How can a small helical protein settle onto a surface where acids, bases and greasy side chains lie close together? That was the problem posed by this site on the urease accessory protein UreE from a Nitrospinota bacterium, where covering a hydrophobic patch also meant accommodating the charges around it. All structures and binding outcomes here were computed, and none was measured.

The target sequence was: MMIVVEEIRGKLSGNETRRVERVSLGWEDRLRSRQRVKSDCGTEIGIALPTGGVLREGDILFEDEERVVAVFAIDEDVLALHADSGAELARITYQVGNRHAPVSIGEGRVLTPYDSVIEEYFRKKNVRCERTREPFTHDFGAFHSHRH

The starting minibinder, 93 residues long, was: MEEEDESREEIVRVLEEEYGRSEERLLEAAERFRRKIRGEKMVQIFLEFIASLLERLIEAEEDDDGDSPRAQYLQARLARTIIDLIMYIMDNQ

Structure prediction before any mutation:
């Protein structure tokens, strides 16, 4: 029988002792308010959040005394844009954001889901570009929503 | 009165506002684009990415009600990418 989820009530903690089942989704799929997913153990889950609802890494979809089923970011194609200075990092972040793409900012690089148009723009600006496979969770960007 | 594709009309309106107020200029750019850019790598990159965005947006509007965060993201990305292509053509005449 499929478990139906209409709201997210909690986050997976580092102290969790129960078995953790993983629902692994890419960034764009985490923006879907309604979808049908399956955990790594075969648990079927119907996501039916209110319009505007999103999933975030660590969201608990279901739990009982034996297990916790939670959302995880899957490895996906990511564009990494490398910066040699804080000023360059800020300029790259601004330019990616101007294109309505999400950003994640970390130690000398800006990440965004792989985008060949953005890649070519920055290559022409002599920015070091790298296509990688890794989890992506945005720091800010393309949209904003709240769950209540 | 036809109540077709209001989303298409919104996209056209945004493009007209970004490029000024002349449909004639858009058509001129498109024709120069066709003559100049046959086989150009950058145009192929734009077109492939736009096609991908459009396909995903159609899916999002069918699966979500056009106001979902995914649909909003894809709409914004698509509109900006189309505008970037048009500006690329205008700059490289």

The binder faced the target with its third and fourth helices and the loop between them. Each round made one or more replacements in the working design, meaning the best design so far.

In the first round, with p.Tyr73His applied, predicted binding was greatly reduced. Tyr73, on the binder's fourth helix, had rested against the target's Trp27, Leu31 and Pro102, and the variant could not be placed reliably. Histidine is smaller and more polar, so it probably covered that hydrophobic patch poorly.

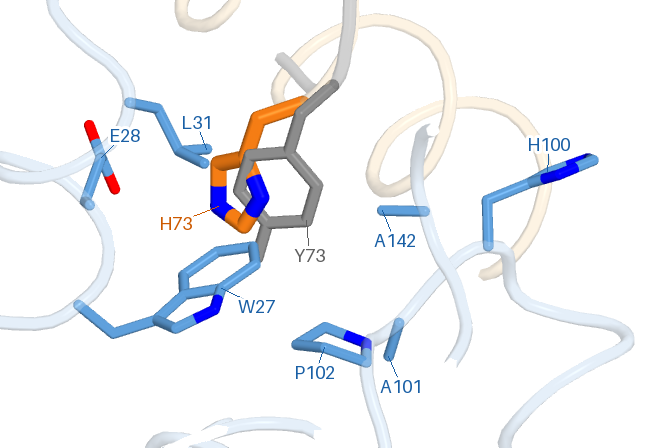
The p.Tyr73His variant is overlaid on the earlier pose near target Trp27, Leu31 and Pro102, with the old side chain gray, the new one orange and target residues blue. Throughout, dashed lines are the polar contacts of just the one model drawn; the text follows the consensus of the predictions, so the two can differ.

Modelled binding after p.Asp65Ser deteriorated sharply. The binder's loop residue Asp65 had touched the target's Thr51 and formed a hydrogen bond with it. Serine can form hydrogen bonds too, but it is shorter and uncharged, and may have been unable to reach the same partner.

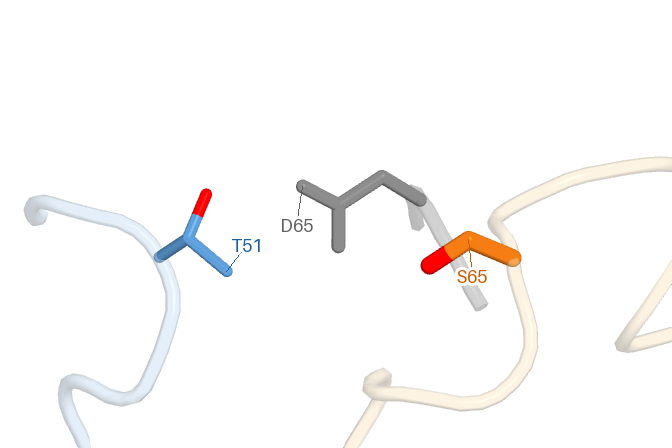
The p.Asp65Ser variant is overlaid on the earlier pose beside target Thr51.

The replacement p.Pro69Arg was expected to lower affinity substantially. Pro69, early in the binder's fourth helix, had nestled against the target's Gly52, Val54 and Phe143. A compact, nonpolar ring plausibly suited that close approach better than a long, charged side chain.

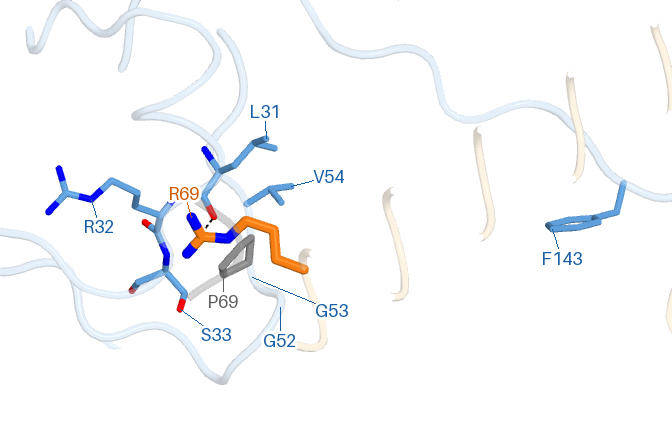
The site of p.Pro69Arg is shown with target Gly52, Val54 and Phe143.

Next, p.Asp84Tyr greatly weakened predicted binding. Asp84, on the binder's fourth helix, had only grazed the target's Arg99, so direct contact hardly explained the size of the loss. Opposite charges attract at a distance, however, and tyrosine may have forfeited that attraction while adding awkward bulk.

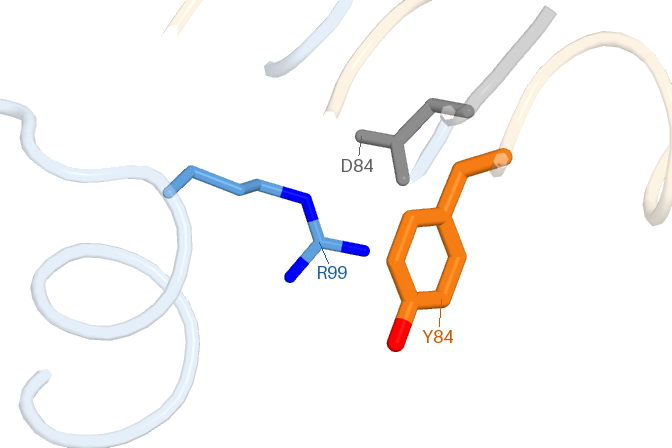
The p.Asp84Tyr variant is laid onto the earlier pose beside target Arg99.

The fifth round paired p.Arg56Gln with p.Ala76Phe, and computed binding fell far below that of the working design. On the binder's third helix, Arg56 had formed a salt bridge with target Glu28, while Ala76 on the fourth had sat against target His100. Glutamine removed the charge, and phenylalanine may have crowded a tight spot. Either or both could have been responsible.

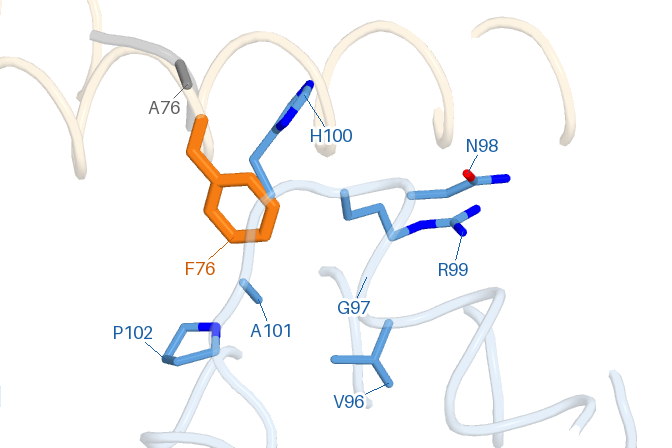
The p.Ala76Phe replacement is overlaid on the earlier pose near target Arg99, His100 and Ala101.

Adding p.Arg77Lys was predicted to make binding much weaker. From the binder's fourth helix, Arg77 had formed a salt bridge with target Asp115, donated a hydrogen bond to the backbone of target Arg99 and lain against the adjoining His100 and Ala101. Lysine kept the positive charge, which suggested that arginine's reach and its flat, branched head mattered as well.

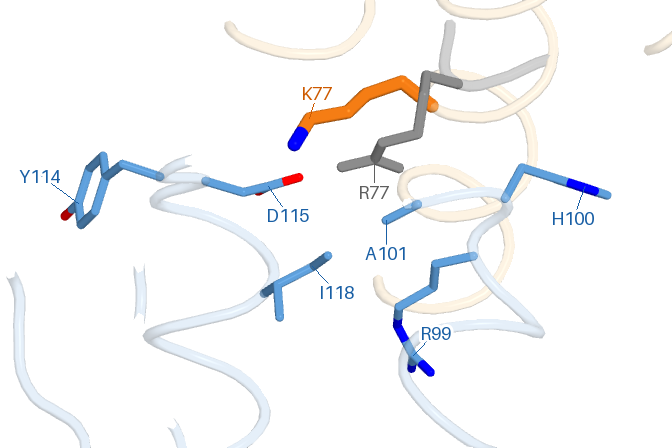
The p.Arg77Lys variant is laid onto the earlier pose among target Arg99, His100, Ala101 and Asp115.

With p.Ile45Glu and p.Phe46Leu applied together, modelled binding was severely reduced. Both original residues, on the binder's third helix, had contacted the target's Val117, and the isoleucine also met its Ser116 and Glu120. A new acid beside Glu120 could have been repelled, and leucine might have covered the valine less well, but the effects could not be separated.

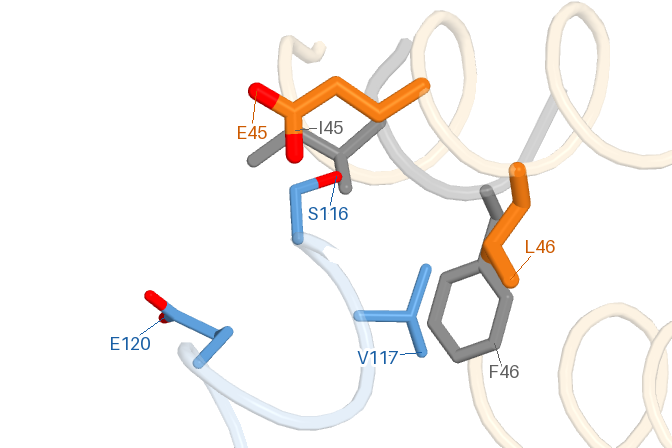
The p.Ile45Glu and p.Phe46Leu replacements appear with target Ser116, Val117 and Glu120.

Predicted binding after p.Arg80Gln improved. Arg80, on the binder's fourth helix, had donated a hydrogen bond to the backbone of target Asn98, but it also held a positive charge close to target Arg99. Glutamine gave up that bond and settled against the target's Arg99 and His100. Elsewhere, binder Arg70 gained a hydrogen bond from its backbone to that of target Leu31. Relief of charge repulsion probably outweighed the lost bond, and this variant became the working design.

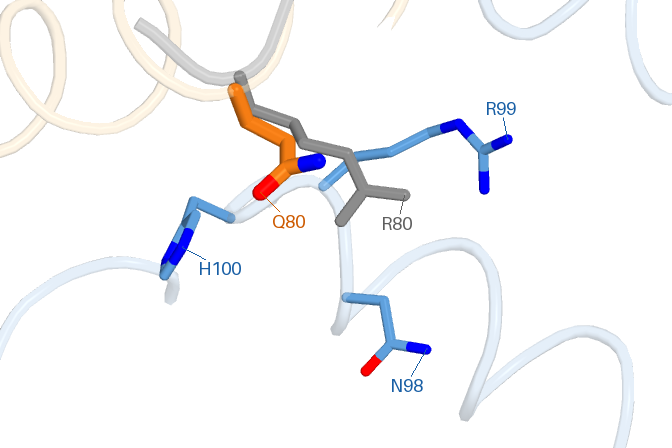
The site of p.Arg80Gln is shown with target Asn98, Arg99 and His100.

On that background, p.Asp64Glu with p.Arg77Glu was expected to lower affinity greatly. The binder's loop residue Asp64 had only brushed the target's Arg32 and Arg34. The charge reversal at binder position 77 seemed the likelier cause, since it put an acid where arginine had paired with target Asp115, although neither replacement was tested alone.

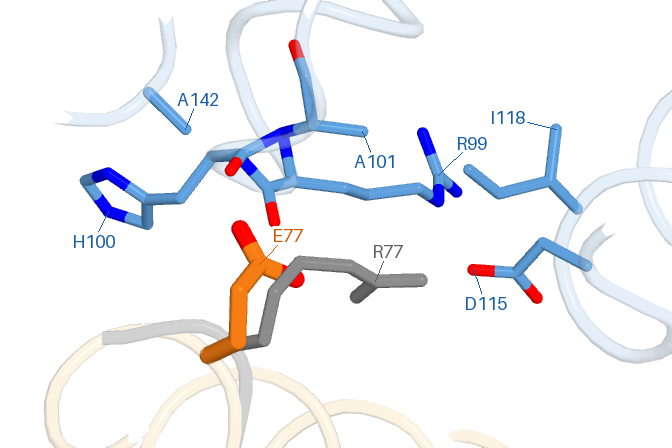
The p.Arg77Glu replacement is overlaid on the earlier pose near target Arg99, His100 and Asp115.

Together, p.Glu61Ser and p.Arg70Tyr markedly weakened computed binding. Glu61, on the binder's third helix, had no lasting contact with the target. Arg70, on the fourth, had lain along the target's Glu28, Leu31 and Arg32, forming a salt bridge with the glutamate. It too sat near a like charge, Arg32, but here any relief may have been outweighed by losing an acidic partner. A contribution from the serine remained possible.

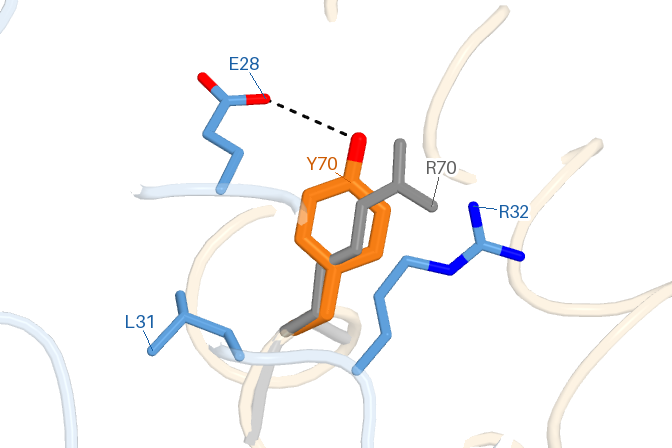
The p.Arg70Tyr replacement appears with target Glu28, Leu31 and Arg32.

The eleventh round tried p.Arg77Ile, and relative to the working design, predicted binding deteriorated steeply. Isoleucine offered a nonpolar surface, but it could supply neither the salt bridge to target Asp115 nor the hydrogen bond to the backbone of target Arg99. Hydrophobic bulk was apparently no substitute.

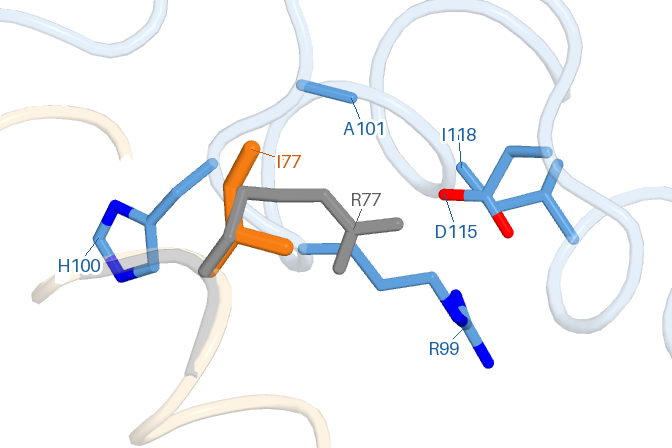
The p.Arg77Ile variant is laid onto the earlier pose near target Arg99, Asp115 and Ile118.

Adding p.Leu74Asn was expected to make binding far weaker. Binder Leu74 made only glancing contact with target Glu28 in the working design, too little to explain the result. Asparagine is polar and less comfortable in a helix, so it may have unsettled the fourth helix right beside Tyr73.

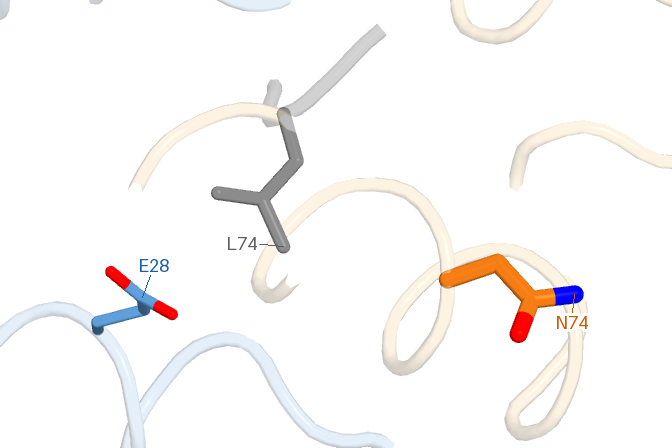
The p.Leu74Asn variant is overlaid on the earlier pose beside target Glu28.

With p.Ile45Ala and p.Phe49Leu applied, predicted binding was roughly maintained. On the binder's third helix, Ala45 lost touch with the target's Glu120 and only skimmed its Ser116 and Val117. Binder Leu49 kept the phenylalanine's contact with Val117 but lost the one with target Asp115. A salt bridge that binder Asp84 had by then formed with target Arg99 also disappeared. This stretch seemed to tolerate smaller nonpolar side chains, but the pair was not carried forward.

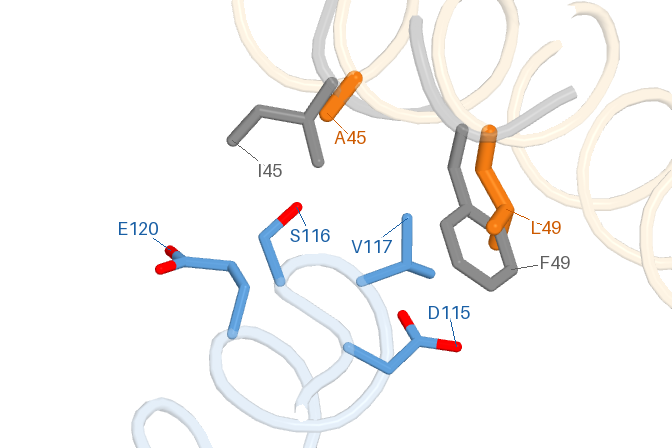
The p.Ile45Ala and p.Phe49Leu replacements are shown with target Asp115, Ser116, Val117 and Glu120.

Modelled binding after p.Ile50Leu and p.Leu78Ala deteriorated badly. Neither Ile50 on the binder's third helix nor Leu78 on its fourth had touched the target consistently, so the contacts offered no explanation. One possibility was that altered packing within the binder disturbed the way those helices were presented.

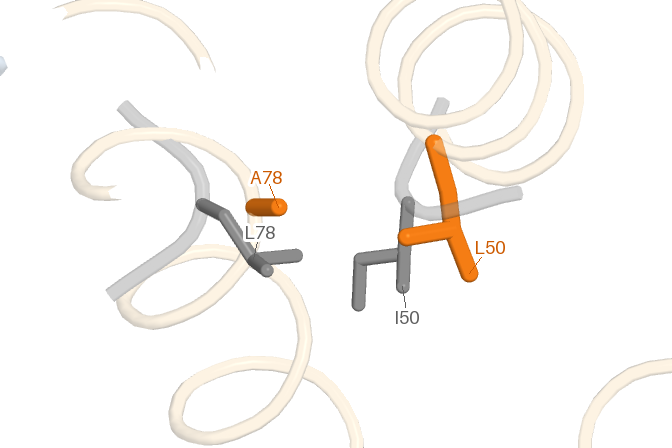
The variant carrying p.Ile50Leu and p.Leu78Ala is laid onto the earlier pose, with no target residue near enough to draw.

The replacement p.Arg77Gln was expected to lower affinity sharply, and it yielded no dependable bound arrangement. Glutamine can donate hydrogen bonds, but it is shorter than arginine and has no charge to offer target Asp115. Taken with the lysine and isoleucine variants, this suggested that the position needed charge, reach and hydrogen-bonding geometry together.

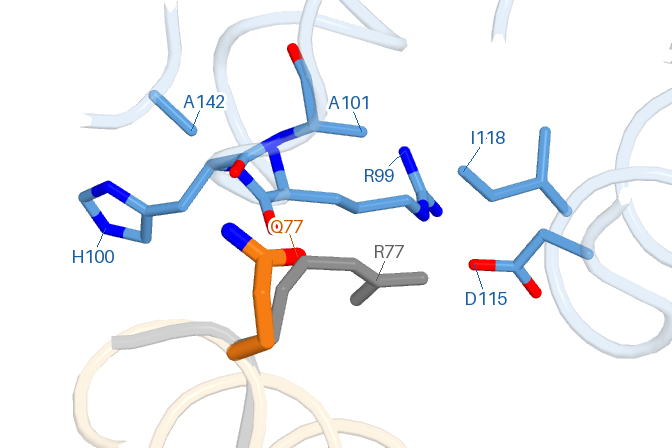
The p.Arg77Gln variant is overlaid on the earlier pose among target Arg99, His100, Ala101 and Asp115.

Together, p.Phe49Ser and p.Leu53Tyr strengthened predicted binding. On the binder's third helix, Ser49 only brushed the target's Asp115 and Val117, which phenylalanine had covered. One turn along, where Leu53 had made no stable contact, Tyr53 now leaned on Asp115 and formed a hydrogen bond with it. Binder Arg70 lost its backbone bond to target Leu31, and binder Gln80 lost contact with target His100. A hydroxyl-bearing ring plausibly suited the aspartate better than a plain one, though neither replacement could take the credit alone. Both entered the working design.

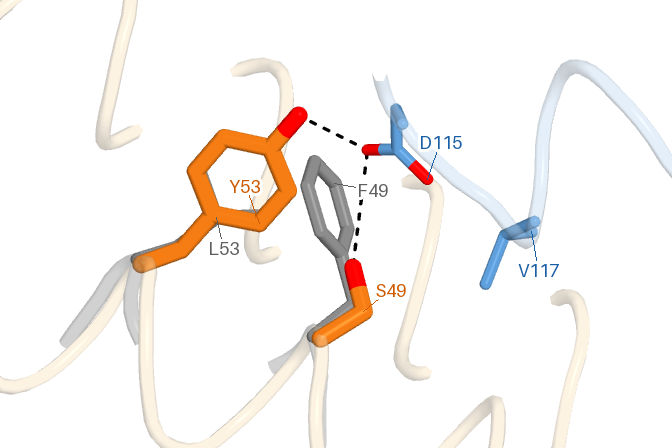
The p.Phe49Ser and p.Leu53Tyr replacements appear with target Asp115 and Val117.

The next round tried p.Gln72Lys, and relative to the new working design, computed binding deteriorated. Gln72, on the binder's fourth helix, had formed a hydrogen bond with the backbone of target His144. Lysine found no lasting partner, and binder Ile45 also lost its contact with target Val117. The neutral amide probably fitted that stretch of backbone better than a longer, charged chain, and glutamine stayed.

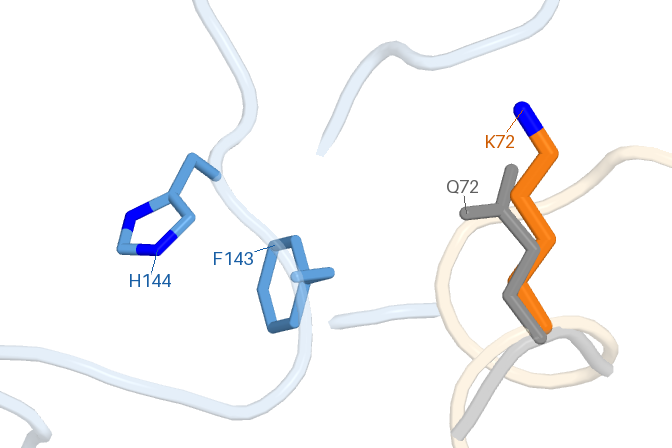
The site of p.Gln72Lys is shown with target Phe143 and His144.

The best design overall therefore carried p.Phe49Ser, p.Leu53Tyr and p.Arg80Gln. It was predicted to bind far better than the starting design, with a confidently modelled interface.

Its sequence was: MEEEDESREEIVRVLEEEYGRSEERLLEAAERFRRKIRGEKMVQIFLESIASYLERLIEAEEDDDGDSPRAQYLQARLAQTIIDLIMYIMDNQ

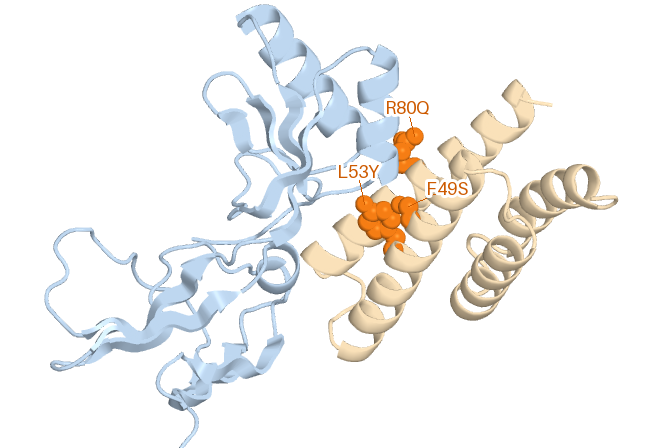
The whole final complex is shown with the target pale blue, the binder pale orange and the side chains that differ from the start as orange spheres.

So what did this target want from a binder? The predictions favored an interface built around the fourth helix, with compact Pro69 against target Val54 and Phe143, aromatic Tyr73 over target Trp27, Leu31 and Pro102, and Arg77 linking target Asp115 to the backbone of target Arg99. They preferred neutral glutamine at binder positions 72 and 80, and an acid at 84, which paired with Arg99 in the final model. On the less direct evidence of paired replacements, they also favored binder Tyr53 facing Asp115 with a small Ser49 nearby, a small residue at 76, and arginines at 56 and 70 for target Glu28.

The predictions argued against a positive charge at binder position 80, against every substitute tried for Arg77, even lysine, and more tentatively against an acid at 45 near target Glu120. They also favored keeping binder Asp65, Leu74 and the pair Ile50 and Leu78, a reminder that a residue with little direct contact could still be costly to replace.